Designing a minibinder against an archaeal AraC family ligand binding domain

The target is an AraC family ligand binding domain-containing protein from a Candidatus Bathyarchaeota archaeon, and the sequence shown may be one domain of it. Its binding site spans several strands and their neighbouring loops.

Target sequence: MSAKDTEKIGCWEAHLGSHLKVIASGERMTLIQSVIRSGSKIPPQSHPHEQITFCLQGEAIFRIGRETFQIKKGYSLIIPPNIMHSGMAIGNQEYLSVEAFSTPRQDLLRGEFKPTGSR

Starting binder, a helical design of 63 residues: QTMLESYLEFRRDSVKATYEETGDEEGVREAWAEGIKIYHALARQLGVKDPLTDEEVLAKLTF

Predicted structure:
């Protein structure tokens, strides 16, 4: 068990204008941070992991399955396992969120993740 | 391409995909109405002086 300064953790560009970093990963869960430039898209993807997203700054609109949700600072969102989702950052600030996954995102830890329907 | 243009494209594509899966015409009209409302909220946030009219936004959202 350890604590880490997330400012010292490197990030990578998951998609144009969209950066993420794995800020913690344990035996049962992974937590990531996402930063998305306003107007940039979150490509369509799915994964077997349940995802909980919490918005810390800015706004985004998400399509989850067939439904669309607008979220902003203080909002939370659950993406069930294997449900296709996409989105984009909107508004006048960059979008910042943390996202928890159960079980661990081994694909992200290995650097092998690609969104479903790769761009 | 501006953020608003990207928003309109995203919304149009999302509504189209749902309609192709469901055939729900009433749902499409409701989604278009919400899309127009969100467009104007975003335009106000950004300080756009001459935003599109409702009819112009609708034209951008239809497929």
């Amino acid at each position: 068990m350890s604590a880490k300064d997330t400012e010292k953790i490197g990030c990578w560009e998951a998609h144009l204008g969209s950066h993420l970093k794995v800020i913690a990963s344990g035996e049962r869960m992974t937590l990531i941070q996402s930063v998305i430039r306003s107007g940039s898209k979150i490509p369509p993807q799915s994964h077997p992991h349940e995802q909980i997203t919490f918005c810390l700054q800015g706004e985004a609109i998400f399509r989850i399955g067939r439904e669309t949700f607008q979220i902003k600072k203080g909002y939370s969102l659950i993406i069930p396992p294997n449900i296709m989702h996409s989105g984009m950052a909107i508004g006048n600030q960059e979008y910042l969120s943390v996202e928890a996954f159960s079980t661990p995102r081994q694909d992200l830890l290995r650097g092998e993740f690609k969104p479903t329907g790769s761009r | 391409q501006t953020m608003l243009e990207s928003y309109l494209e995203f919304r149009r594509d999302s509504v189209k995909a749902t309609y192709e899966e469901t055939g729900d015409e009433e749902g499409v009209r409701e989604a278009w109405a919400e899309g127009i409302k969100i467009y104007h909220a975003l335009a106000r946030q950004l300080g756009v002086k001459d935003p599109l009219t409702d009819e112009e936004v609708l034209a951008k959202l239809t497929f």

On the target, the site mixes nonpolar Ile61, Met88 and Ile90 with charged Lys41, Glu59, Arg63 and Arg66. The binder meets it mainly through its first helix, with some contact from its second. All structures and outcomes here come from a computer model's assessment of the interface, not from measurement. Each trial edits the best design so far, called the parent, and is compared with it.

1. What do F10L and S14N do in the first helix? Binder Phe10 rests against target Ile61, Ser86, Gly87 and Met88, while the backbone of binder Ser14 hydrogen-bonds to target Arg63. Predicted affinity is far lower, and the model cannot place the binder reliably. Leucine may cover the strands less well than a flat ring, though either edit could be responsible.

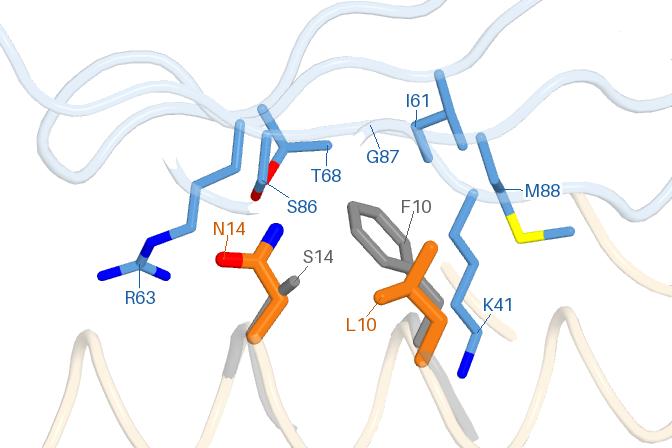
F10L and S14N are overlaid on the parent's pose, with old side chains gray, new ones orange, and target residues including Ile61, Arg63 and Met88 blue. The close-ups each come from a single predicted structure, whose polar contacts are dashed; the discussion ignores those that don't recur across predictions.

2. How do S6A and F10V fare? Binder Ser6 only grazes target Gly39, Lys41 and Met88, one helical turn from where binder Phe10 covers the strands. The variant is much less likely to bind, by the model. No dependable pose emerges, perhaps because valine is short and, being branched near the backbone, ill suited to a helix.

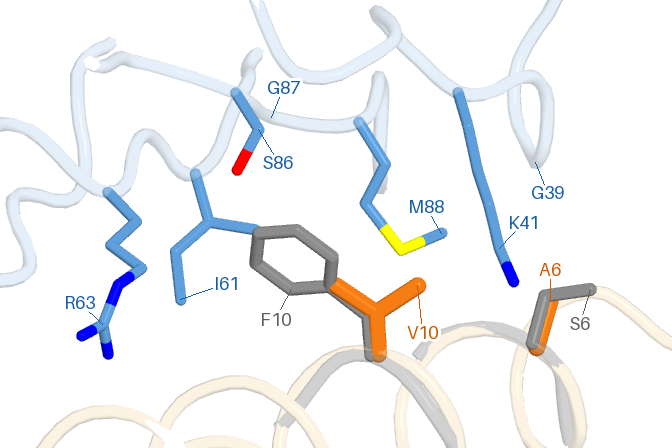
F10V and S6A are overlaid on the parent's pose near target Gly39, Ile61 and Met88.

3. What happens with F10M and L46A? These replace the same binder ring and Leu46, a second-helix residue touching target Asn92. The result is a far poorer predicted binder with no settled position. Flexible methionine may be no substitute for a rigid ring, although trimming the leucine could also matter.

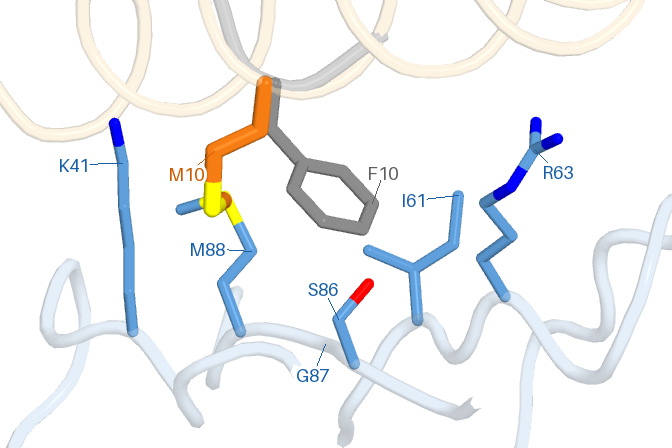
F10M is overlaid on the parent's pose near target Ile61, Gly87 and Met88.

4. What comes of S6E and S14H? Binder Ser6 brushes target Lys41 and its neighbours, and binder Ser14 bonds to target Arg63. Predicted affinity is about the same, so the parent stays. In a shifted pose, binder Glu6 forms a salt bridge with target Lys41, and binder His14 hydrogen-bonds to target Ser86 and the Gly65 backbone. Losses elsewhere, including the bond from binder Thr18 to target Arg63, may cancel these gains.

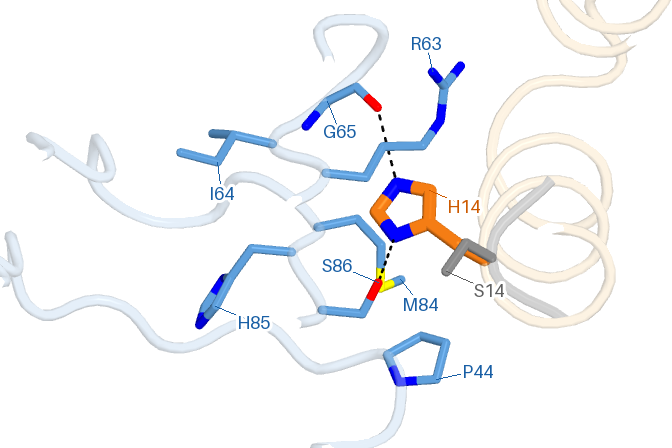
S14H appears near target Arg63, Gly65 and Ser86, with the parent overlaid on the new pose.

5. What if S14D and T18D add negative charge? Both original binder residues hydrogen-bond to target Arg63, and the threonine also bonds to the backbone of target Arg66. The modelled interaction gets much weaker, and the placement is uncertain. Despite the nearby arginines, aspartate may reach them poorly or destabilize the helix.

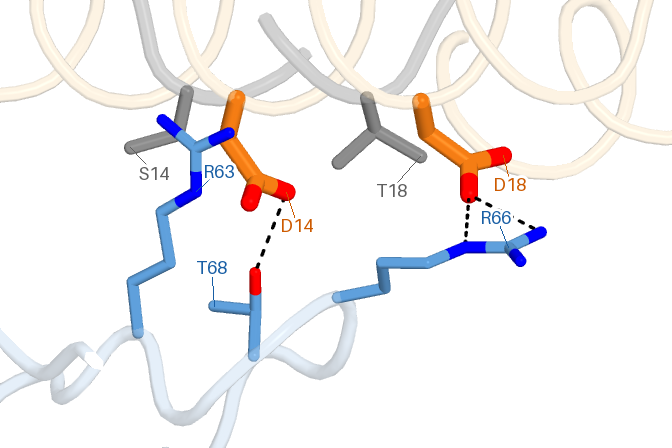
S14D and T18D appear beside target Arg63, Arg66 and Thr68.

6. How about M3L and V15Y? Near the start of the first helix, binder Met3 lies against target Gly39, Ile90 and Gly91, while binder Val15 has no lasting target contact. The pair is expected to hurt greatly. With no trustworthy pose, contacts cannot show whether the branched leucine or the bulky tyrosine is the cause.

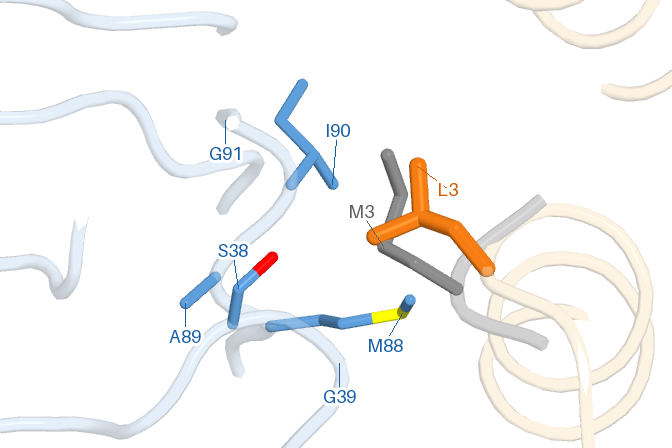
M3L appears near target Gly39, Ile90 and Gly91.

7. What follows from F10Q and E21Q? Binder Phe10 covers the patch around target Ile61 and Met88, and binder Glu21 skims target Arg63 and Arg66. Predicted affinity is much lower, with no clear binding arrangement. A polar amide is plausibly a poor match for that largely nonpolar patch.

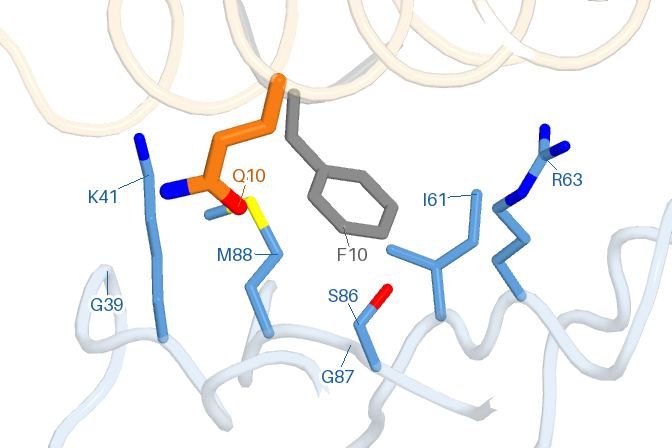
F10Q is overlaid on the parent's pose near target Ile61, Ser86 and Met88.

8. What is the effect of S6K and E9L? Binder Ser6 makes only glancing contact, whereas binder Glu9 forms a salt bridge with target Lys41. The modelled interaction is essentially unchanged, and neither edit is kept. Binder Lys6 leans on target Gly39 and Met88, while the leucine finds no steady partner. The bridge may be dispensable, or the lysine's contacts may compensate.

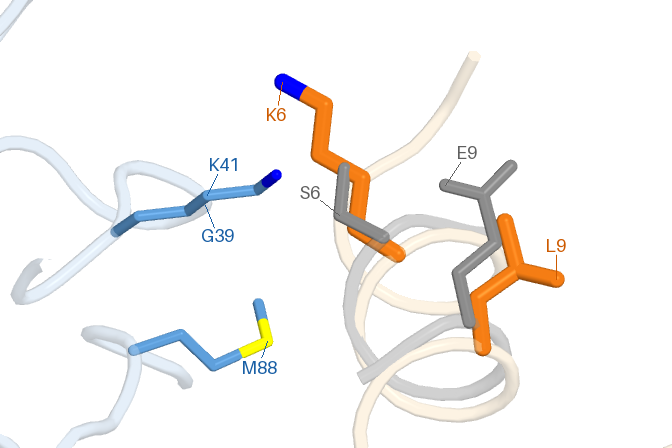
S6K and E9L appear beside target Gly39, Lys41 and Met88.

9. Where do M3F and L42W lead? Binder Met3 and, from the second helix, binder Leu42 both touch target Ile90. By the model, this variant is far less likely to bind. Its position is unresolved, possibly because the larger aromatic side chains crowd that target loop.

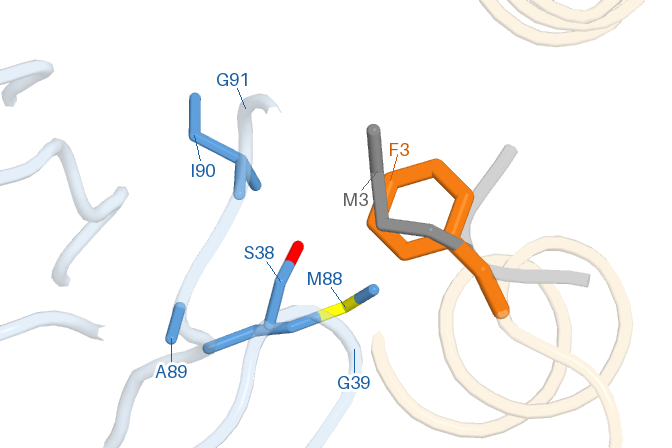
M3F appears near target Gly39, Met88 and Ile90.

10. What do S6N and E55A bring? Binder Ser6 sits loosely by target Gly39, Lys41 and Met88, and binder Glu55, in the third helix, has no steady target contact. Predicted affinity is far higher, and this variant becomes the parent. Binder Asn6 hydrogen-bonds to the backbone of target Gly39 and rests on target Met88. The pose shifts, bringing binder Tyr7 against target Ile61 and binder Phe10 against target Lys41. Asparagine's longer polar reach is a likely reason, though the alanine, still without a target partner, could help by stabilizing its helix.

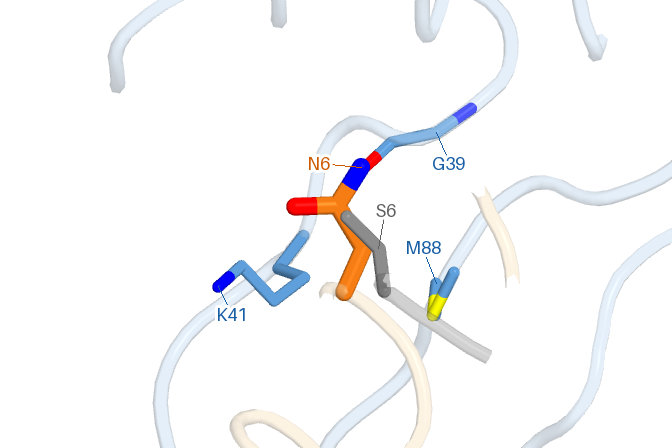
S6N appears beside target Gly39, Lys41 and Met88.

11. How does the design respond to A17R and Q45I? Binder Ala17 nestles against target Pro44 and Met84, and binder Gln45, in the second helix, now only grazes target Glu59 and Gln70. The modelled interaction gets far weaker, leaving no reliable pose. Arginine may be too large for alanine's space, and isoleucine may suit its polar neighbours badly.

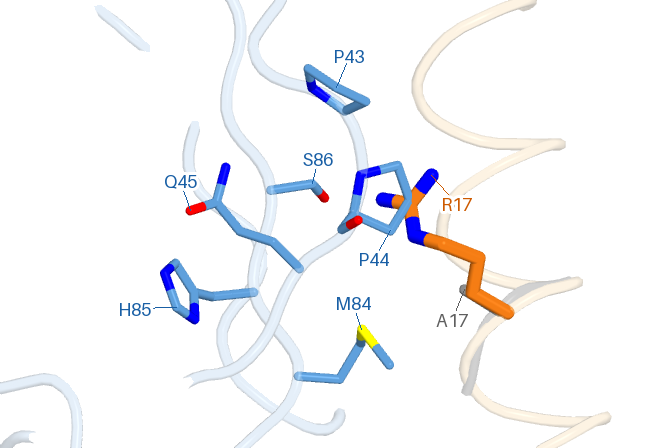
A17R is overlaid on the parent's pose near target Pro44 and Met84.

12. What about F10I and I38T? Binder Phe10 spans the strands from target Lys41 to Ile61, and binder Ile38, in the second helix, touches target Thr68. This is a much poorer predicted binder, which the model cannot seat with confidence. Both edits shrink nonpolar side chains, which may loosen the fit.

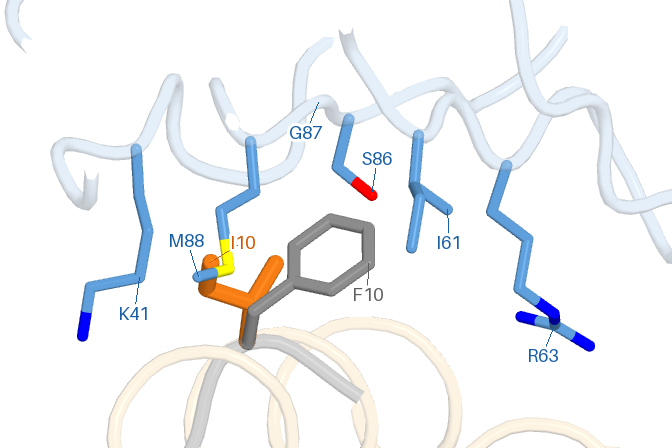
F10I is overlaid on the parent's pose near target Lys41, Ile61 and Met88.

13. What changes with V15T and T18Y? Binder Val15 brushes target Arg63, and binder Thr18 hydrogen-bonds to it. Predicted affinity is lower. Binder Thr15 now bonds to that arginine, and binder Tyr18 lies against target Gly65 and Arg66. However, binder Phe10 loses target Ile61, and binder Ser14 loses bonds to target Arg63 and Ser86, which may outweigh the gains.

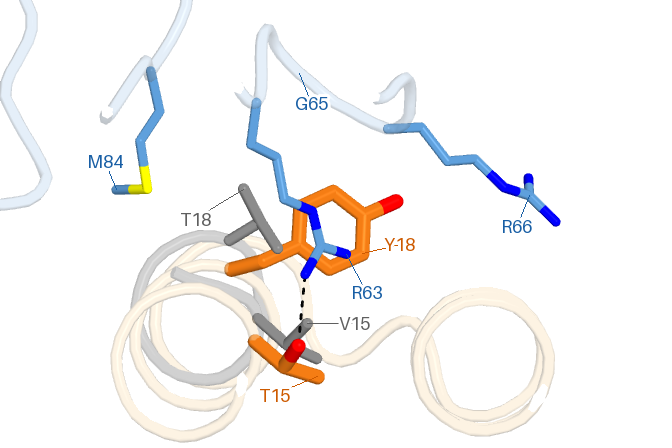
T18Y and V15T appear near target Arg63, Gly65 and Arg66.

14. How do F10Y and A17L compare with the parent? Binder Phe10 covers the strands, and binder Ala17 meets target Pro44 and Met84. The edits are expected to hurt badly. In a shifted pose, binder Tyr10 hydrogen-bonds to target Ser86 and Gly87 but leaves target Lys41, and binder Leu17 meets target Arg63 instead of alanine's partners. Accommodating the hydroxyl or the leucine may pull the helix out of position.

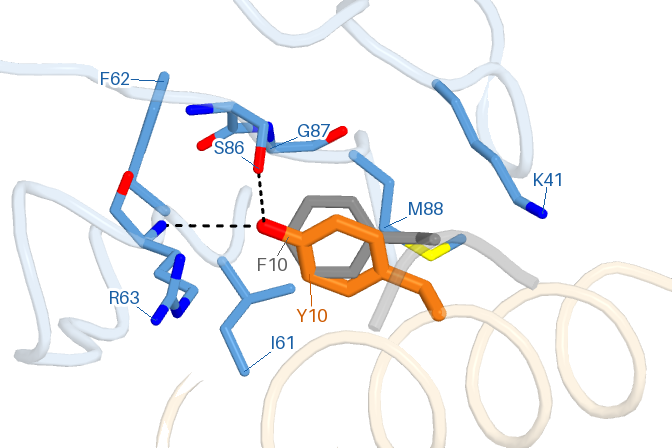
F10Y appears near target Ile61, Ser86 and Gly87.

15. What results from R11M and Q45R? Binder Arg11 hydrogen-bonds to target Thr68 but sits near the like charge of target Arg63, while binder Gln45 hardly reaches target Glu59. The variant is a better predicted binder and becomes the parent. Binder Met11 lies against target Arg63, and salt bridges form from binder Arg45 to target Glu59 and from binder Glu30 to target Arg66. Less repulsion and more charge pairing probably outweigh the lost bonds from binder Ser14 to target Arg63, though neither edit is tested alone.

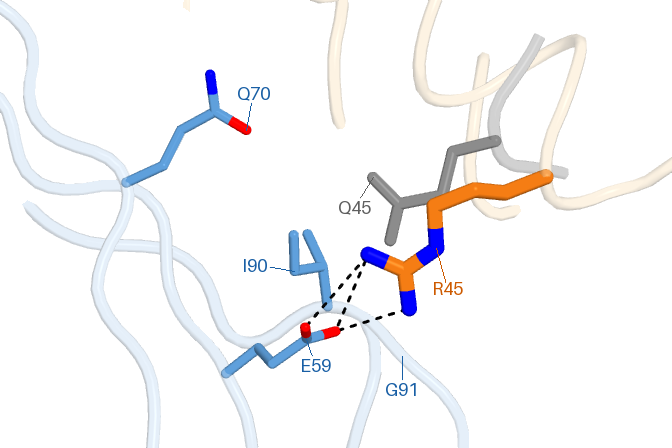
Q45R appears near target Glu59 and Gln70.

16. What do A17L and E30F do together? Binder Ala17 touches target Pro44, and binder Glu30, in the second helix, pairs with target Arg66. The modelled interaction gets weaker. Leucine keeps the proline contact, but phenylalanine finds no lasting partner, and binder Asn6 loses its bond to target Gly39. The missing salt bridge and hydrogen bond may explain the decline.

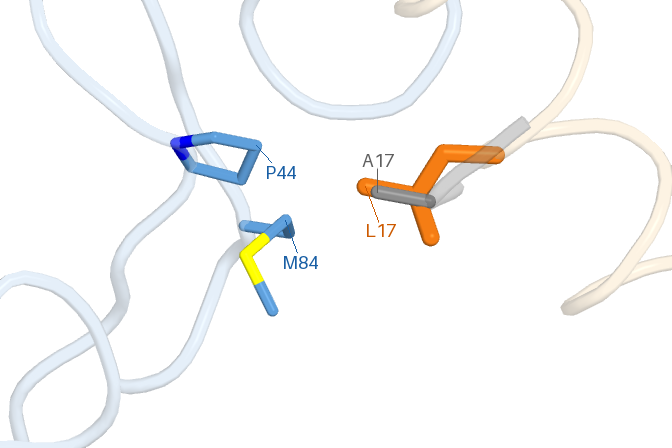
A17L appears beside target Pro44 and Met84.

17. How does F10L fare alongside E30K? The edits replace the binder's ring on the strands and its acidic partner for target Arg66. Predicted affinity is far lower. Binder Leu10 keeps most of the ring's neighbours but misses target Ile61, and binder Lys30 has no steady target contact. Thinner coverage and a reversed charge may both contribute.

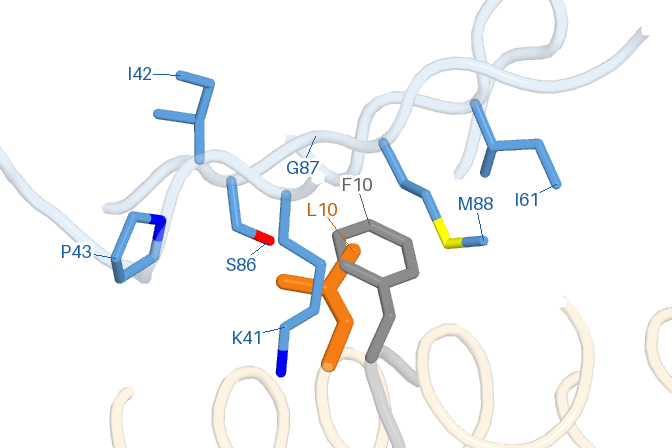
F10L appears near target Lys41, Ile61 and Met88.

18. What happens with D13L and R45F? Binder Asp13 skims target Pro44, and binder Arg45 pairs with target Glu59. The variant is much less likely to bind, by the model. The leucine still only grazes the proline, while binder Phe45 rests on target Gly91, probably a poor exchange for the salt bridge.

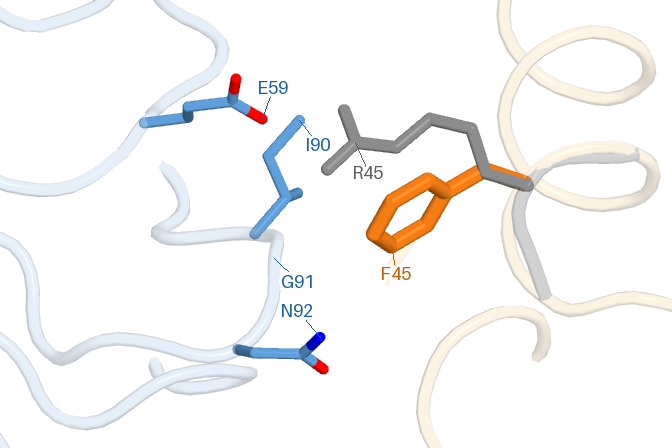
R45F appears near target Glu59, Ile90 and Gly91.

The best design comes from trial 15. It carries S6N, R11M, Q45R and E55A, has a confidently modelled interface, and is a far better predicted binder than the start.

Final sequence: QTMLENYLEFMRDSVKATYEETGDEEGVREAWAEGIKIYHALARRLGVKDPLTDAEVLAKLTF

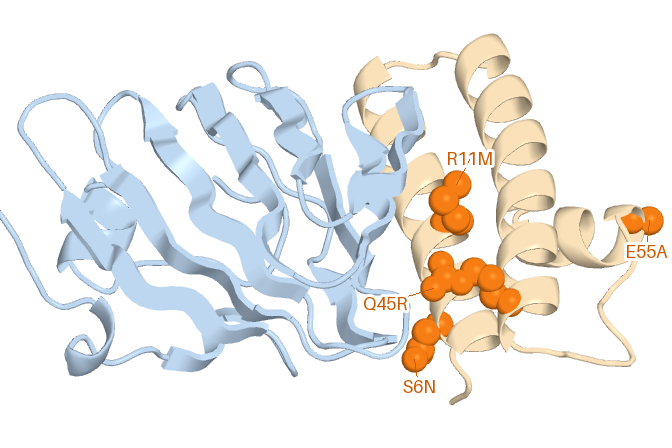
The whole final complex shows the target in pale blue and the binder in pale orange, with side chains that differ from the start as orange spheres.

The predictions favor a binder whose first helix lays Phe10 across target Lys41, Ile61 and Ser86 through Met88, supported by binder Met3 and Tyr7. Every variant replacing that phenylalanine, even with tyrosine, is a far poorer predicted binder, although each also carries another edit. Around it, the favored binder has Asn6 bonding to the target Gly39 backbone, Ser14 bonding to target Ser86, and a small Ala17 beside target Pro44.

The predictions also favor matched charges: an uncharged binder Met11 against target Arg63, a positive binder Arg45 facing target Glu59, and acidic binder Asp24 and Glu30 facing target Arg66. The bridge from binder Glu9 to target Lys41 seems more negotiable. As far as paired edits can show, the changes to avoid in the binder are replacing the ring at position 10, placing aspartates at 14 and 18, adding bulky aromatics at 3 and 42, and giving up the salt bridges at 30 and 45.